Reshaping a minibinder against a RelE/ParE family toxin

A tryptophan stands out from one helix of the target, a type II toxin-antitoxin system RelE/ParE family toxin from Paraburkholderia. The site around it spans two helices and a strand, and the binder is a helical protein of 71 residues. All structures and binding effects here are computed, not measured, and only experiments could confirm them.

Target sequence: MNAKVIVANKAMADLGAIWKGVTKYHDDASAYRTINALLDEAERLGQETTQRLGEQVDGFDGPPAREIYRWVCLAGRYELHYEVLPAYAMQPATVAILRASHARKDR

Starting binder: MEPEEAAEEIAPIIEEIIKSGKKISDDDAIRLASAGFDLLKALLKAIENNGDPKKLKKALDTIFDIYEKNA

A model of the two together, with the target as the first chain:
């Protein structure tokens, strides 16, 4: 059973910033490819609801504690932060994309 | 309908949905947010099928601007 995937308002704004930056630094075609690839990664996160790709982000506060994950993708250039809202009643789980950004430098 | 015309017609509706989601339950807000995501996917699919990024760039700019104003 696949989770529904949504992109939170802040993540949509993040994608807009990525879109504008790639357009300015490269070209429109590169920007389209980048946004499409990020959305493909988002859909992938929802395809297997028991799988948690990436690493859980430390420092969650407040009850209930949130399980936020960081998925580095697109050859290490970008990262998605997401959470999985569990299924309840008649509703399936939801993968909410919370943020999208350039990945921090890794070795 | 051309995708950029669709985006301009839908943009005020998306903005109202985003504002309404801030006032309702988290579950209802999730449903409303997914409508904007579905529109974004449709616009990007239209680019993939048509191969004319200039027409659809304005539509994408419009949609992203709405979210940036209200995020």
């Amino acid at each position: 059973m696949n989770a529904k995937v949504i992109v939170a308002n802040k993540a949509m704004a993040d994608l807009g910033a990525i879109w504008k930056g790639v357009t300015k630094y490269h070209d429109d075609a590169s920007a389209y490819r980048t946004i499409n690839a990020l959305l493909d990664e988002a859909e992938r996160l929802g395809q297997e609801t028991t799988q948690r790709l990436g690493e859980q982000v430390d420092g969650f506060d407040g009850p209930p504690a949130r399980e936020i994950y960081r998925w580095v993708c697109l050859a290490g250039r970008y990262e998605l932060h997401y959470e999985v809202l569990p299924a309840y009643a008649m509703q399936p789980a939801t993968v909410a994309i919370l943020r999208a950004s350039h990945a921090r430098k890794d070795r | 309908m051309e995708p950029e015309e669709a985006a301009e017609e839908i943009a005020p509706i998306i903005e109202e949905i985003i504002k309404s989601g801030k006032k309702i339950s988290d579950d209802d807000a999730i449903r409303l947010a997914s409508a904007g995501f579905d529109l974004l996917k449709a616009l990007l699919k239209a680019i993939e099928n048509n191969g004319d990024p200039k027409k659809l760039k304005k539509a994408l700019d419009t949609i992203f601007d709405i979210y940036e104003k209200n995020a």

The binder meets the target mainly through its second helix, which includes positions 27 to 47, and its third, which includes 53 to 68. Every swap is in the binder. Each design is compared with the parent sequence, the best one so far, which stays in place unless a design beats it.

The first design swaps Ile47 to Ala and Phe64 to Tyr. Ile47 rests on the target's Tyr32, and Phe64 on its Leu15, Gly16 and Trp19. The pair is predicted to destabilize the complex severely. No reliable binding arrangement emerges. Alanine may leave Tyr32 uncovered, or the added hydroxyl may fit poorly in a nonpolar spot.

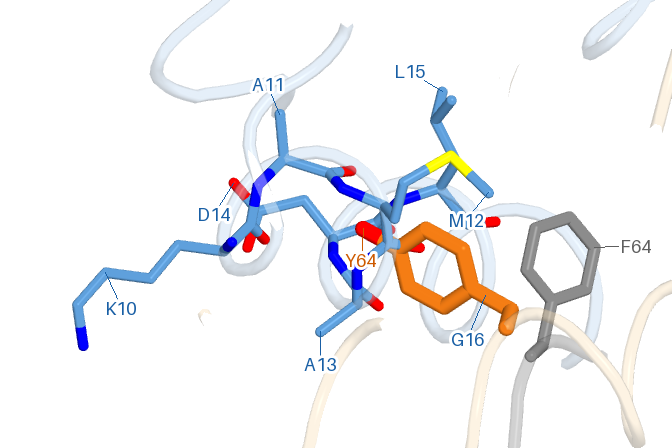
Phe64 to Tyr on the parent's pose near target Met12, Leu15 and Gly16, with the old side chain gray, the new one orange and target residues blue. Dashes in these pictures mark polar contacts in a single prediction; some don't hold up in repeat predictions, and the text doesn't count them.

Next come Lys41 to Glu and Leu44 to Ala. Lys41 forms a salt bridge with target Glu43, while Leu44 lies against target Ile35, Asn36 and Leu39. When these enter the parent sequence, predicted binding declines sharply. The binder has no convincing placement, plausibly because like charges now face each other and alanine leaves a hollow.

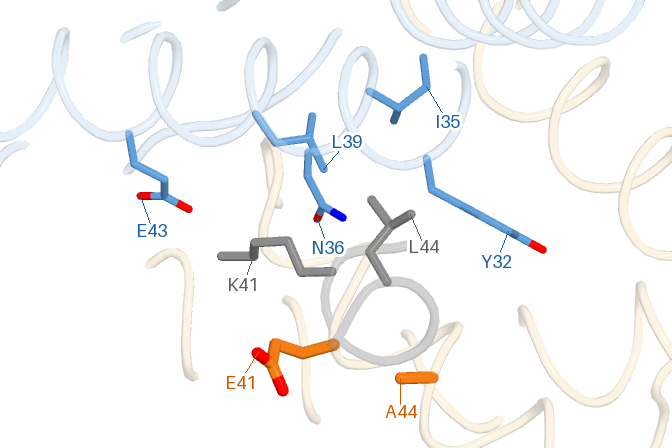
Leu44 to Ala and Lys41 to Glu on the parent's pose, with target Ile35, Asn36, Leu39 and Glu43.

Leu40 to Lys and Ile47 to Lys replace side chains touching target Met12 and Leu39, and target Tyr32, respectively. After these swaps, predicted affinity is lower. The pose is uncertain, but burying charges against nonpolar surface is usually costly.

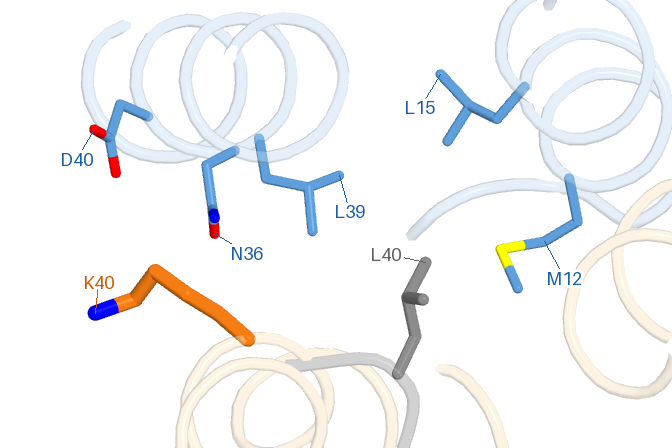
Leu40 to Lys on the parent's pose, near target Met12, Leu15 and Leu39.

Leu40 to Ile comes with Leu60 to Ile, whose leucine touches target Trp19 and Tyr32. Together they are predicted to stabilize the complex, and this design becomes the parent sequence. Ile40 keeps only target Leu39 and Ile60 only Trp19, but binder Lys41 gains Leu39 and binder Leu44 gains Tyr32. Branching nearer the backbone may let the helices settle differently while staying hydrophobic.

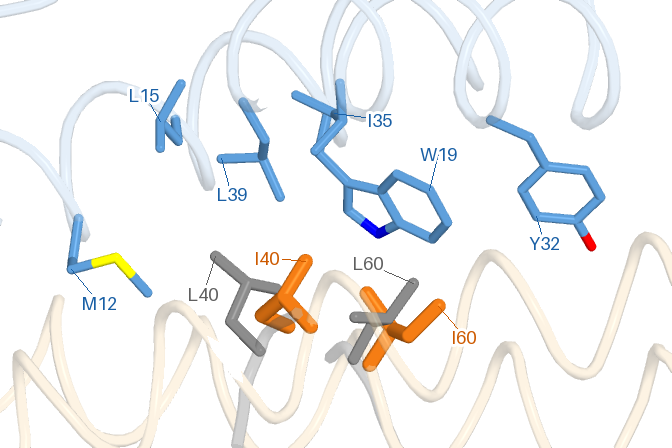
Leu40 to Ile and Leu60 to Ile, with target Met12, Trp19, Tyr32 and Leu39.

Gly36 to Val changes a residue that only grazes target Met12. With this swap in the parent sequence, modelled binding improves, and the valine is carried forward. It packs against Met12, and binder Ala71 now reaches target Asn9. Valine probably fills space that glycine, lacking a side chain, leaves empty.

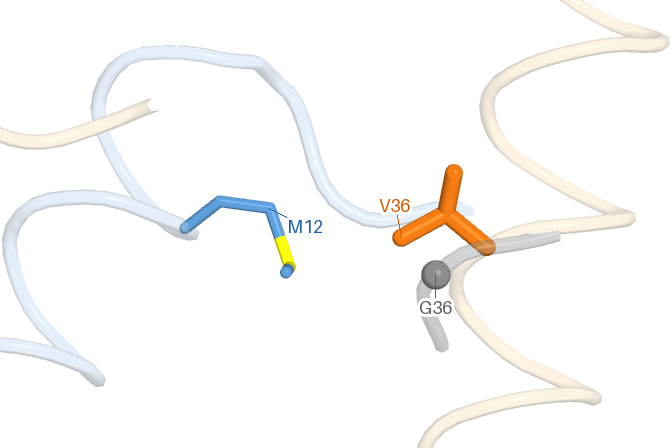
Gly36 to Val beside target Met12.

The next design combines Asp27 to Glu with Phe64 to Val. Asp27 hydrogen bonds to target Tyr88, and Phe64 now covers target Met12 as well as Leu15, Gly16 and Trp19. Afterward, expected affinity is much lower. No dependable pose is found. Valine may be too small to replace the ring, although the longer acid could also contribute.

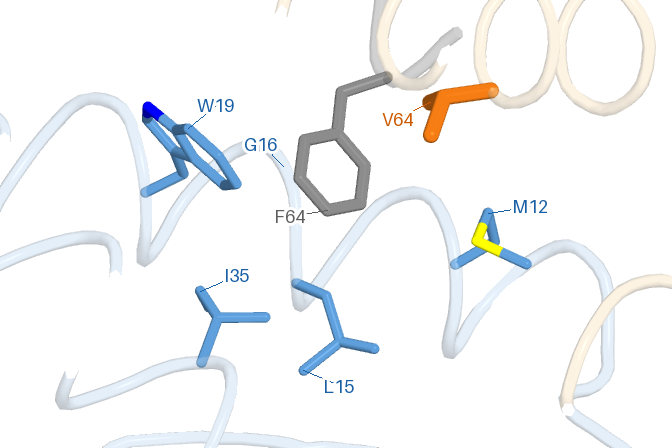
Phe64 to Val, with target Met12, Leu15, Gly16 and Trp19.

Phe37 to Tyr and Phe64 to Arg alter two aromatic contacts. Phe37 spans target Val5, Val7, Leu39, Ala42 and Glu43, and Phe64 sits by target Trp19 as before. The modelled effect is a strong destabilization of the complex. The binder's position is unresolved. Both swaps bring polar groups into largely hydrophobic surroundings, a likely cost.

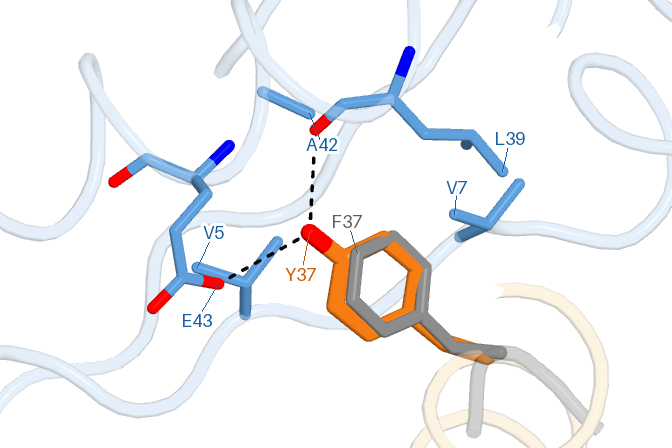
Phe37 to Tyr, with target Val5, Val7, Leu39, Ala42 and Glu43.

Glu9 to Arg reverses a charge on the binder's first helix, where the glutamate has no lasting target contact. When it is introduced, predicted binding holds about steady, and the swap is not kept. Arginine makes no stable contact either, so the charge probably faces solvent.

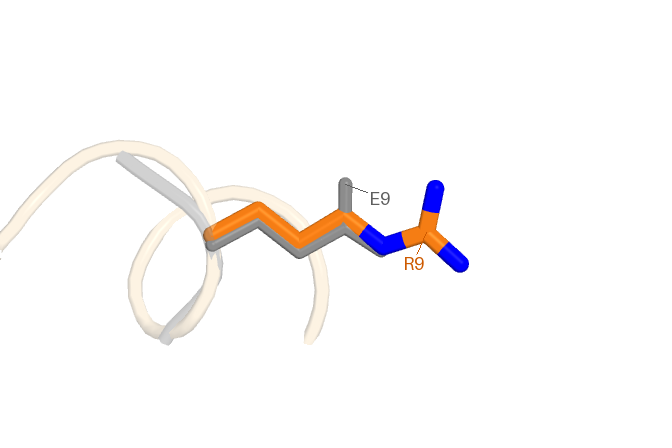
Glu9 to Arg, with no target residue near enough to draw.

Lys57 to Ile is paired with Ile63 to Val. Lys57 lies along target Trp19, Asp28 and Tyr32, while Ile63 just brushes target Met12. After both, computed affinity is lower. Ile57 retains Trp19 and Asp28 but misses Tyr32, Val63 still only brushes Met12, and binder Ala71 loses target Asn9. Lysine's reach and charge may suit this partly acidic edge better.

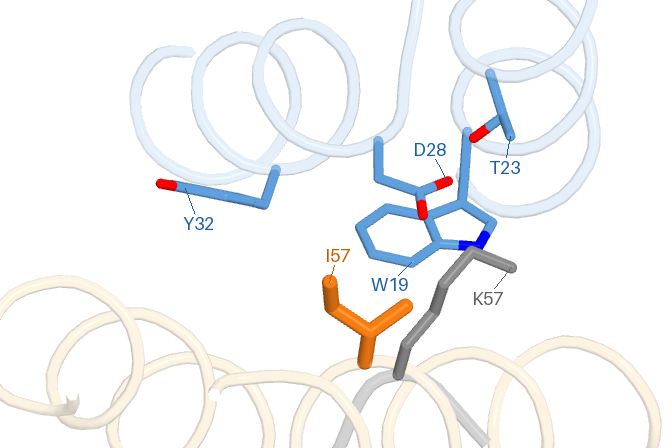
Lys57 to Ile, with target Trp19, Thr23, Asp28 and Tyr32.

Ile40 to Tyr and Glu68 to Phe follow. Ile40 touches target Leu39, and Glu68 runs over target Ala13 and Gly16 to a salt bridge with Lys20. This combination is predicted to destabilize the complex greatly. No trustworthy pose results. Either rigid ring might crowd the interface, and the salt bridge cannot form.

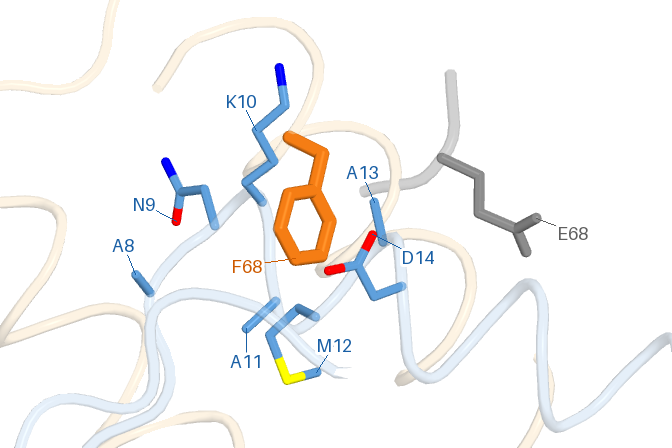
Glu68 to Phe on the parent's pose, near target Asn9, Met12 and Ala13.

Phe64 to His and Glu68 to Gln change neighbors facing the target helix from Met12 to Lys20. When they enter the parent sequence, modelled binding declines steeply. The docking is again uncertain. Histidine is smaller and more polar than phenylalanine, and glutamine gives up the charge pairing, so either could matter.

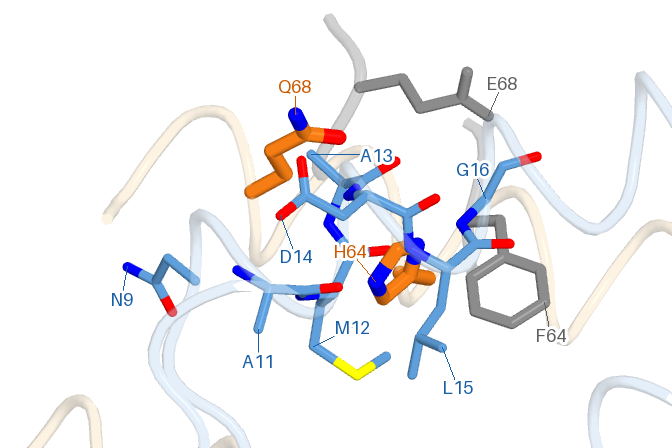
Phe64 to His and Glu68 to Gln on the parent's pose, near target Met12, Ala13, Leu15 and Gly16.

Ser34 to Pro alters a residue that lightly touches target Lys4 and Ile6. After this swap, predicted affinity is far lower. Proline packs against Lys4, but binder Asp27, Phe64 and Ala71 lose target Tyr88, Met12 and Asn9, respectively. Proline cannot donate a backbone hydrogen bond, and probably distorts the second helix enough to disturb distant contacts.

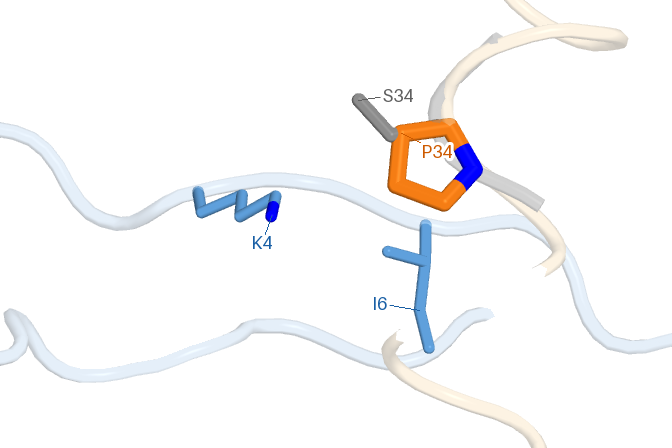
Ser34 to Pro, with target Lys4 and Ile6.

Val36 to Ser revisits the side chain resting on target Met12. The swap is computed to destabilize the complex. Serine hardly reaches Met12, and binder Asp27, Ala33 and Lys57 lose target Tyr88, Ile6 and Tyr32, respectively. Like the glycine before it, serine seems to offer too little nonpolar bulk.

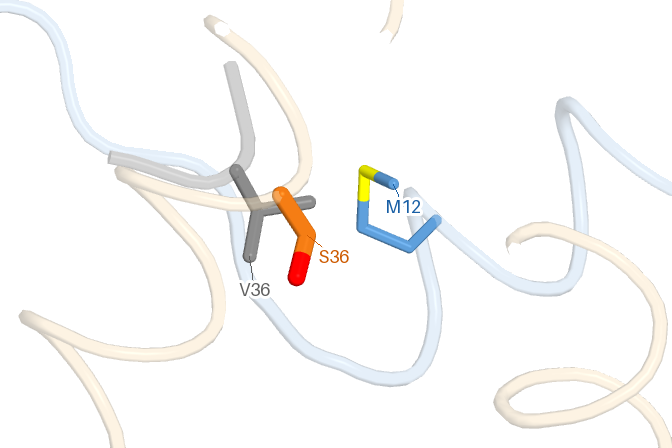
Val36 to Ser beside target Met12.

Asp61 to Tyr and Asp65 to Ser replace a hydrogen bond partner of target Trp19 and a salt bridge partner of target Lys20. With both introduced, expected binding declines. Tyr61 packs against Trp19 and Lys20, while Ser65 has no steady partner. Binder Lys57 gains a salt bridge to target Asp28 but leaves Trp19. The new contacts apparently do not repay the lost polar ones.

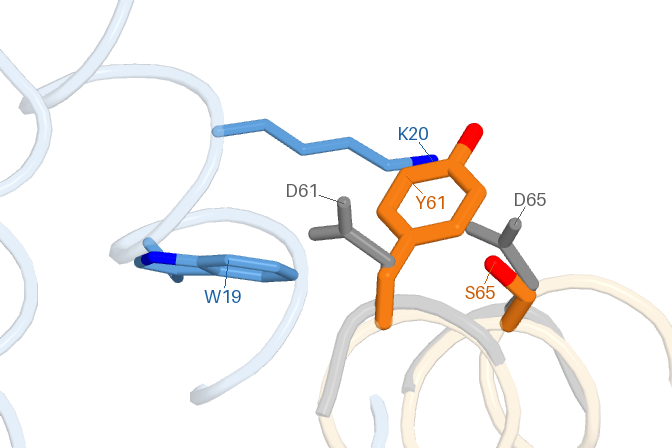
Asp61 to Tyr and Asp65 to Ser, with target Trp19 and Lys20.

Glu5 to Lys accompanies Glu68 to Met. Glu5 has no stable target contact, whereas Glu68 touches target Ala13 and Gly16 and pairs with Lys20. After these swaps, predicted affinity is higher, and both join the parent sequence. Lys5 stays clear of the target. Met68 covers Ala13, Gly16, Ala17 and Lys20, and binder Asp61 picks up a salt bridge to Lys20. Flexible, nonpolar methionine plausibly suits this shallow patch, though its effect cannot be separated from the charge change at position 5.

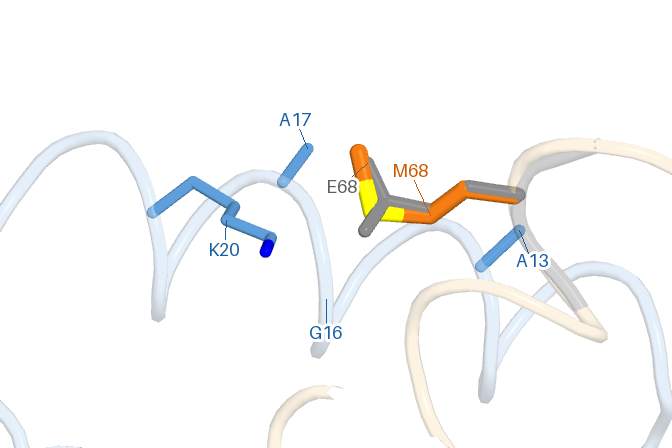
Glu68 to Met, with target Ala13, Gly16, Ala17 and Lys20.

Ile30 to Tyr and Met68 to Gln change the residues covering target Ile6 and that shallow patch. The pair is predicted to destabilize the complex. Tyr30 still meets Ile6. Gln68 hydrogen bonds to target Lys20 but gives up Ala17, and binder Asp61 loses its salt bridge. Reduced nonpolar coverage may be responsible, though the tyrosine could share the blame.

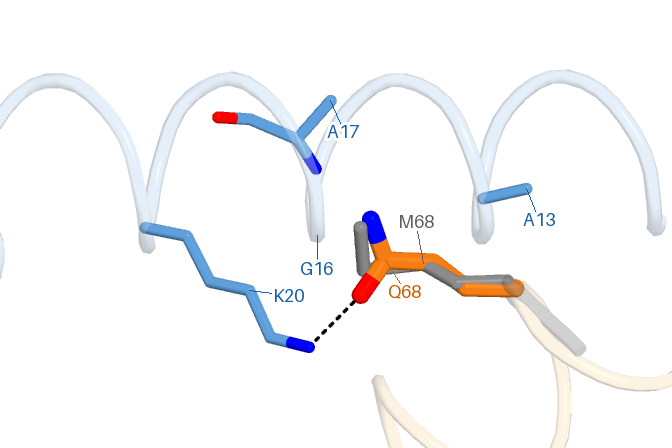
Met68 to Gln, with target Ala13, Gly16, Ala17 and Lys20.

Ala6 to Leu and Glu9 to Arg both lie on the first helix, without lasting target contacts. When they are introduced, modelled binding holds roughly steady, and neither is kept. The new side chains also remain away from the target.

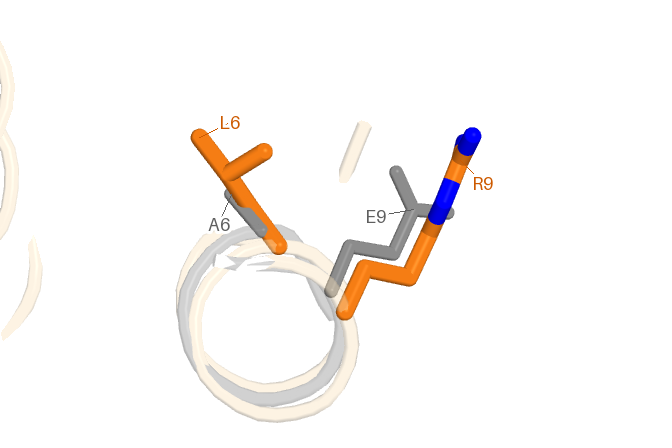
Ala6 to Leu and Glu9 to Arg, with no target residue in drawing range.

Ala6 to Leu is then tried with Lys55 to Gln, a third-helix position that also lacks a steady partner. Afterward, predicted affinity is about the same, and the parent sequence stands. Neither replacement engages the target, which likely explains the indifference.

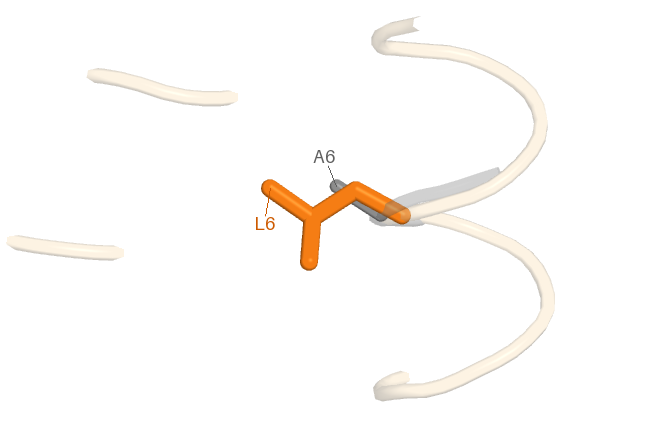
Ala6 to Leu, with no target residue close enough to show.

Ile63 to Val is combined with Tyr67 to Phe. Ile63 skims target Met12, and Tyr67 lies on target Asn9, Met12 and Ala13. Together they are computed to destabilize the complex. Both new residues keep the same partners, so the contacts do not explain the loss. Val63 appears in two designs that fall behind, but never alone.

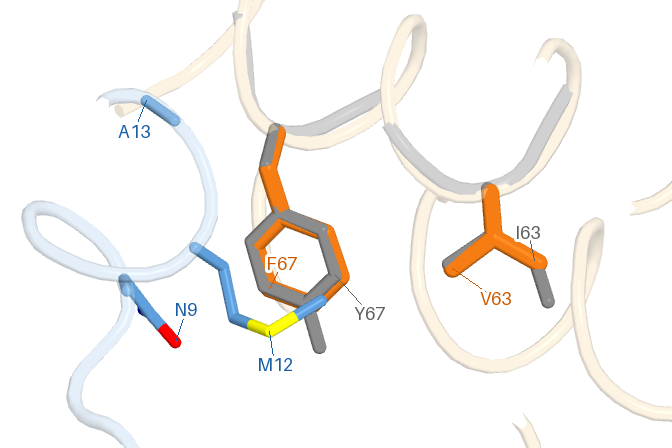
Tyr67 to Phe and Ile63 to Val, with target Asn9, Met12 and Ala13.

The best design overall carries Glu5 to Lys, Gly36 to Val, Leu40 to Ile, Leu60 to Ile and Glu68 to Met. It is predicted to bind far better than the starting binder, with a confidently modelled interface.

Final binder: MEPEKAAEEIAPIIEEIIKSGKKISDDDAIRLASAVFDLIKALLKAIENNGDPKKLKKAIDTIFDIYMKNA

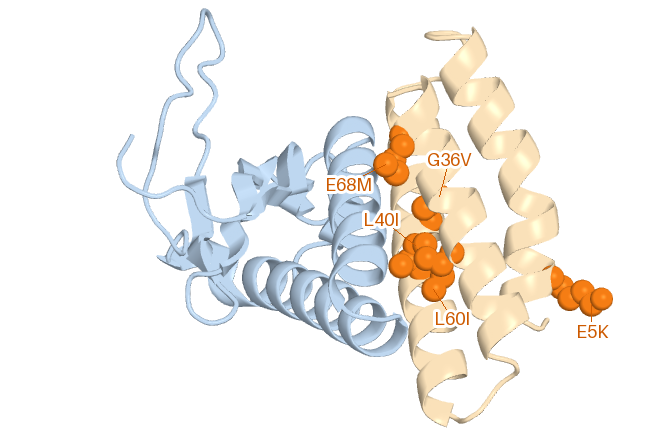
The whole final complex, with the target pale blue, the binder pale orange and side chains that differ from the start as orange spheres.

Against this target, the predictions favor a closely fitted hydrophobic center. Binder Phe37 covers target Val5, Val7 and Leu39, and binder Phe64 covers Met12, Leu15, Gly16 and Trp19. Every design replacing either ring fares much worse, although each includes a second swap. Around them, aliphatic side chains suit the site: Ile30 on target Ile6, Ile40 on Leu39, Leu44 and Ile47 on Tyr32, Ile60 on Trp19, and Met68 over Ala13 and Ala17. The clearest single gain is Val36 on target Met12, where valine outperforms both glycine and serine.

At the rim, the predictions favor keeping binder Lys41 opposite target Glu43, Lys57 near Asp28, and Asp61 and Asp65 by Trp19 and Lys20, along with Ile63 and Tyr67 near Met12. They argue against proline at position 34 and, less directly, against shrinking the central side chains, burying charge among them or putting a bulky ring at position 40. Swaps at binder positions 6, 9 and 55, away from the interface, offer little.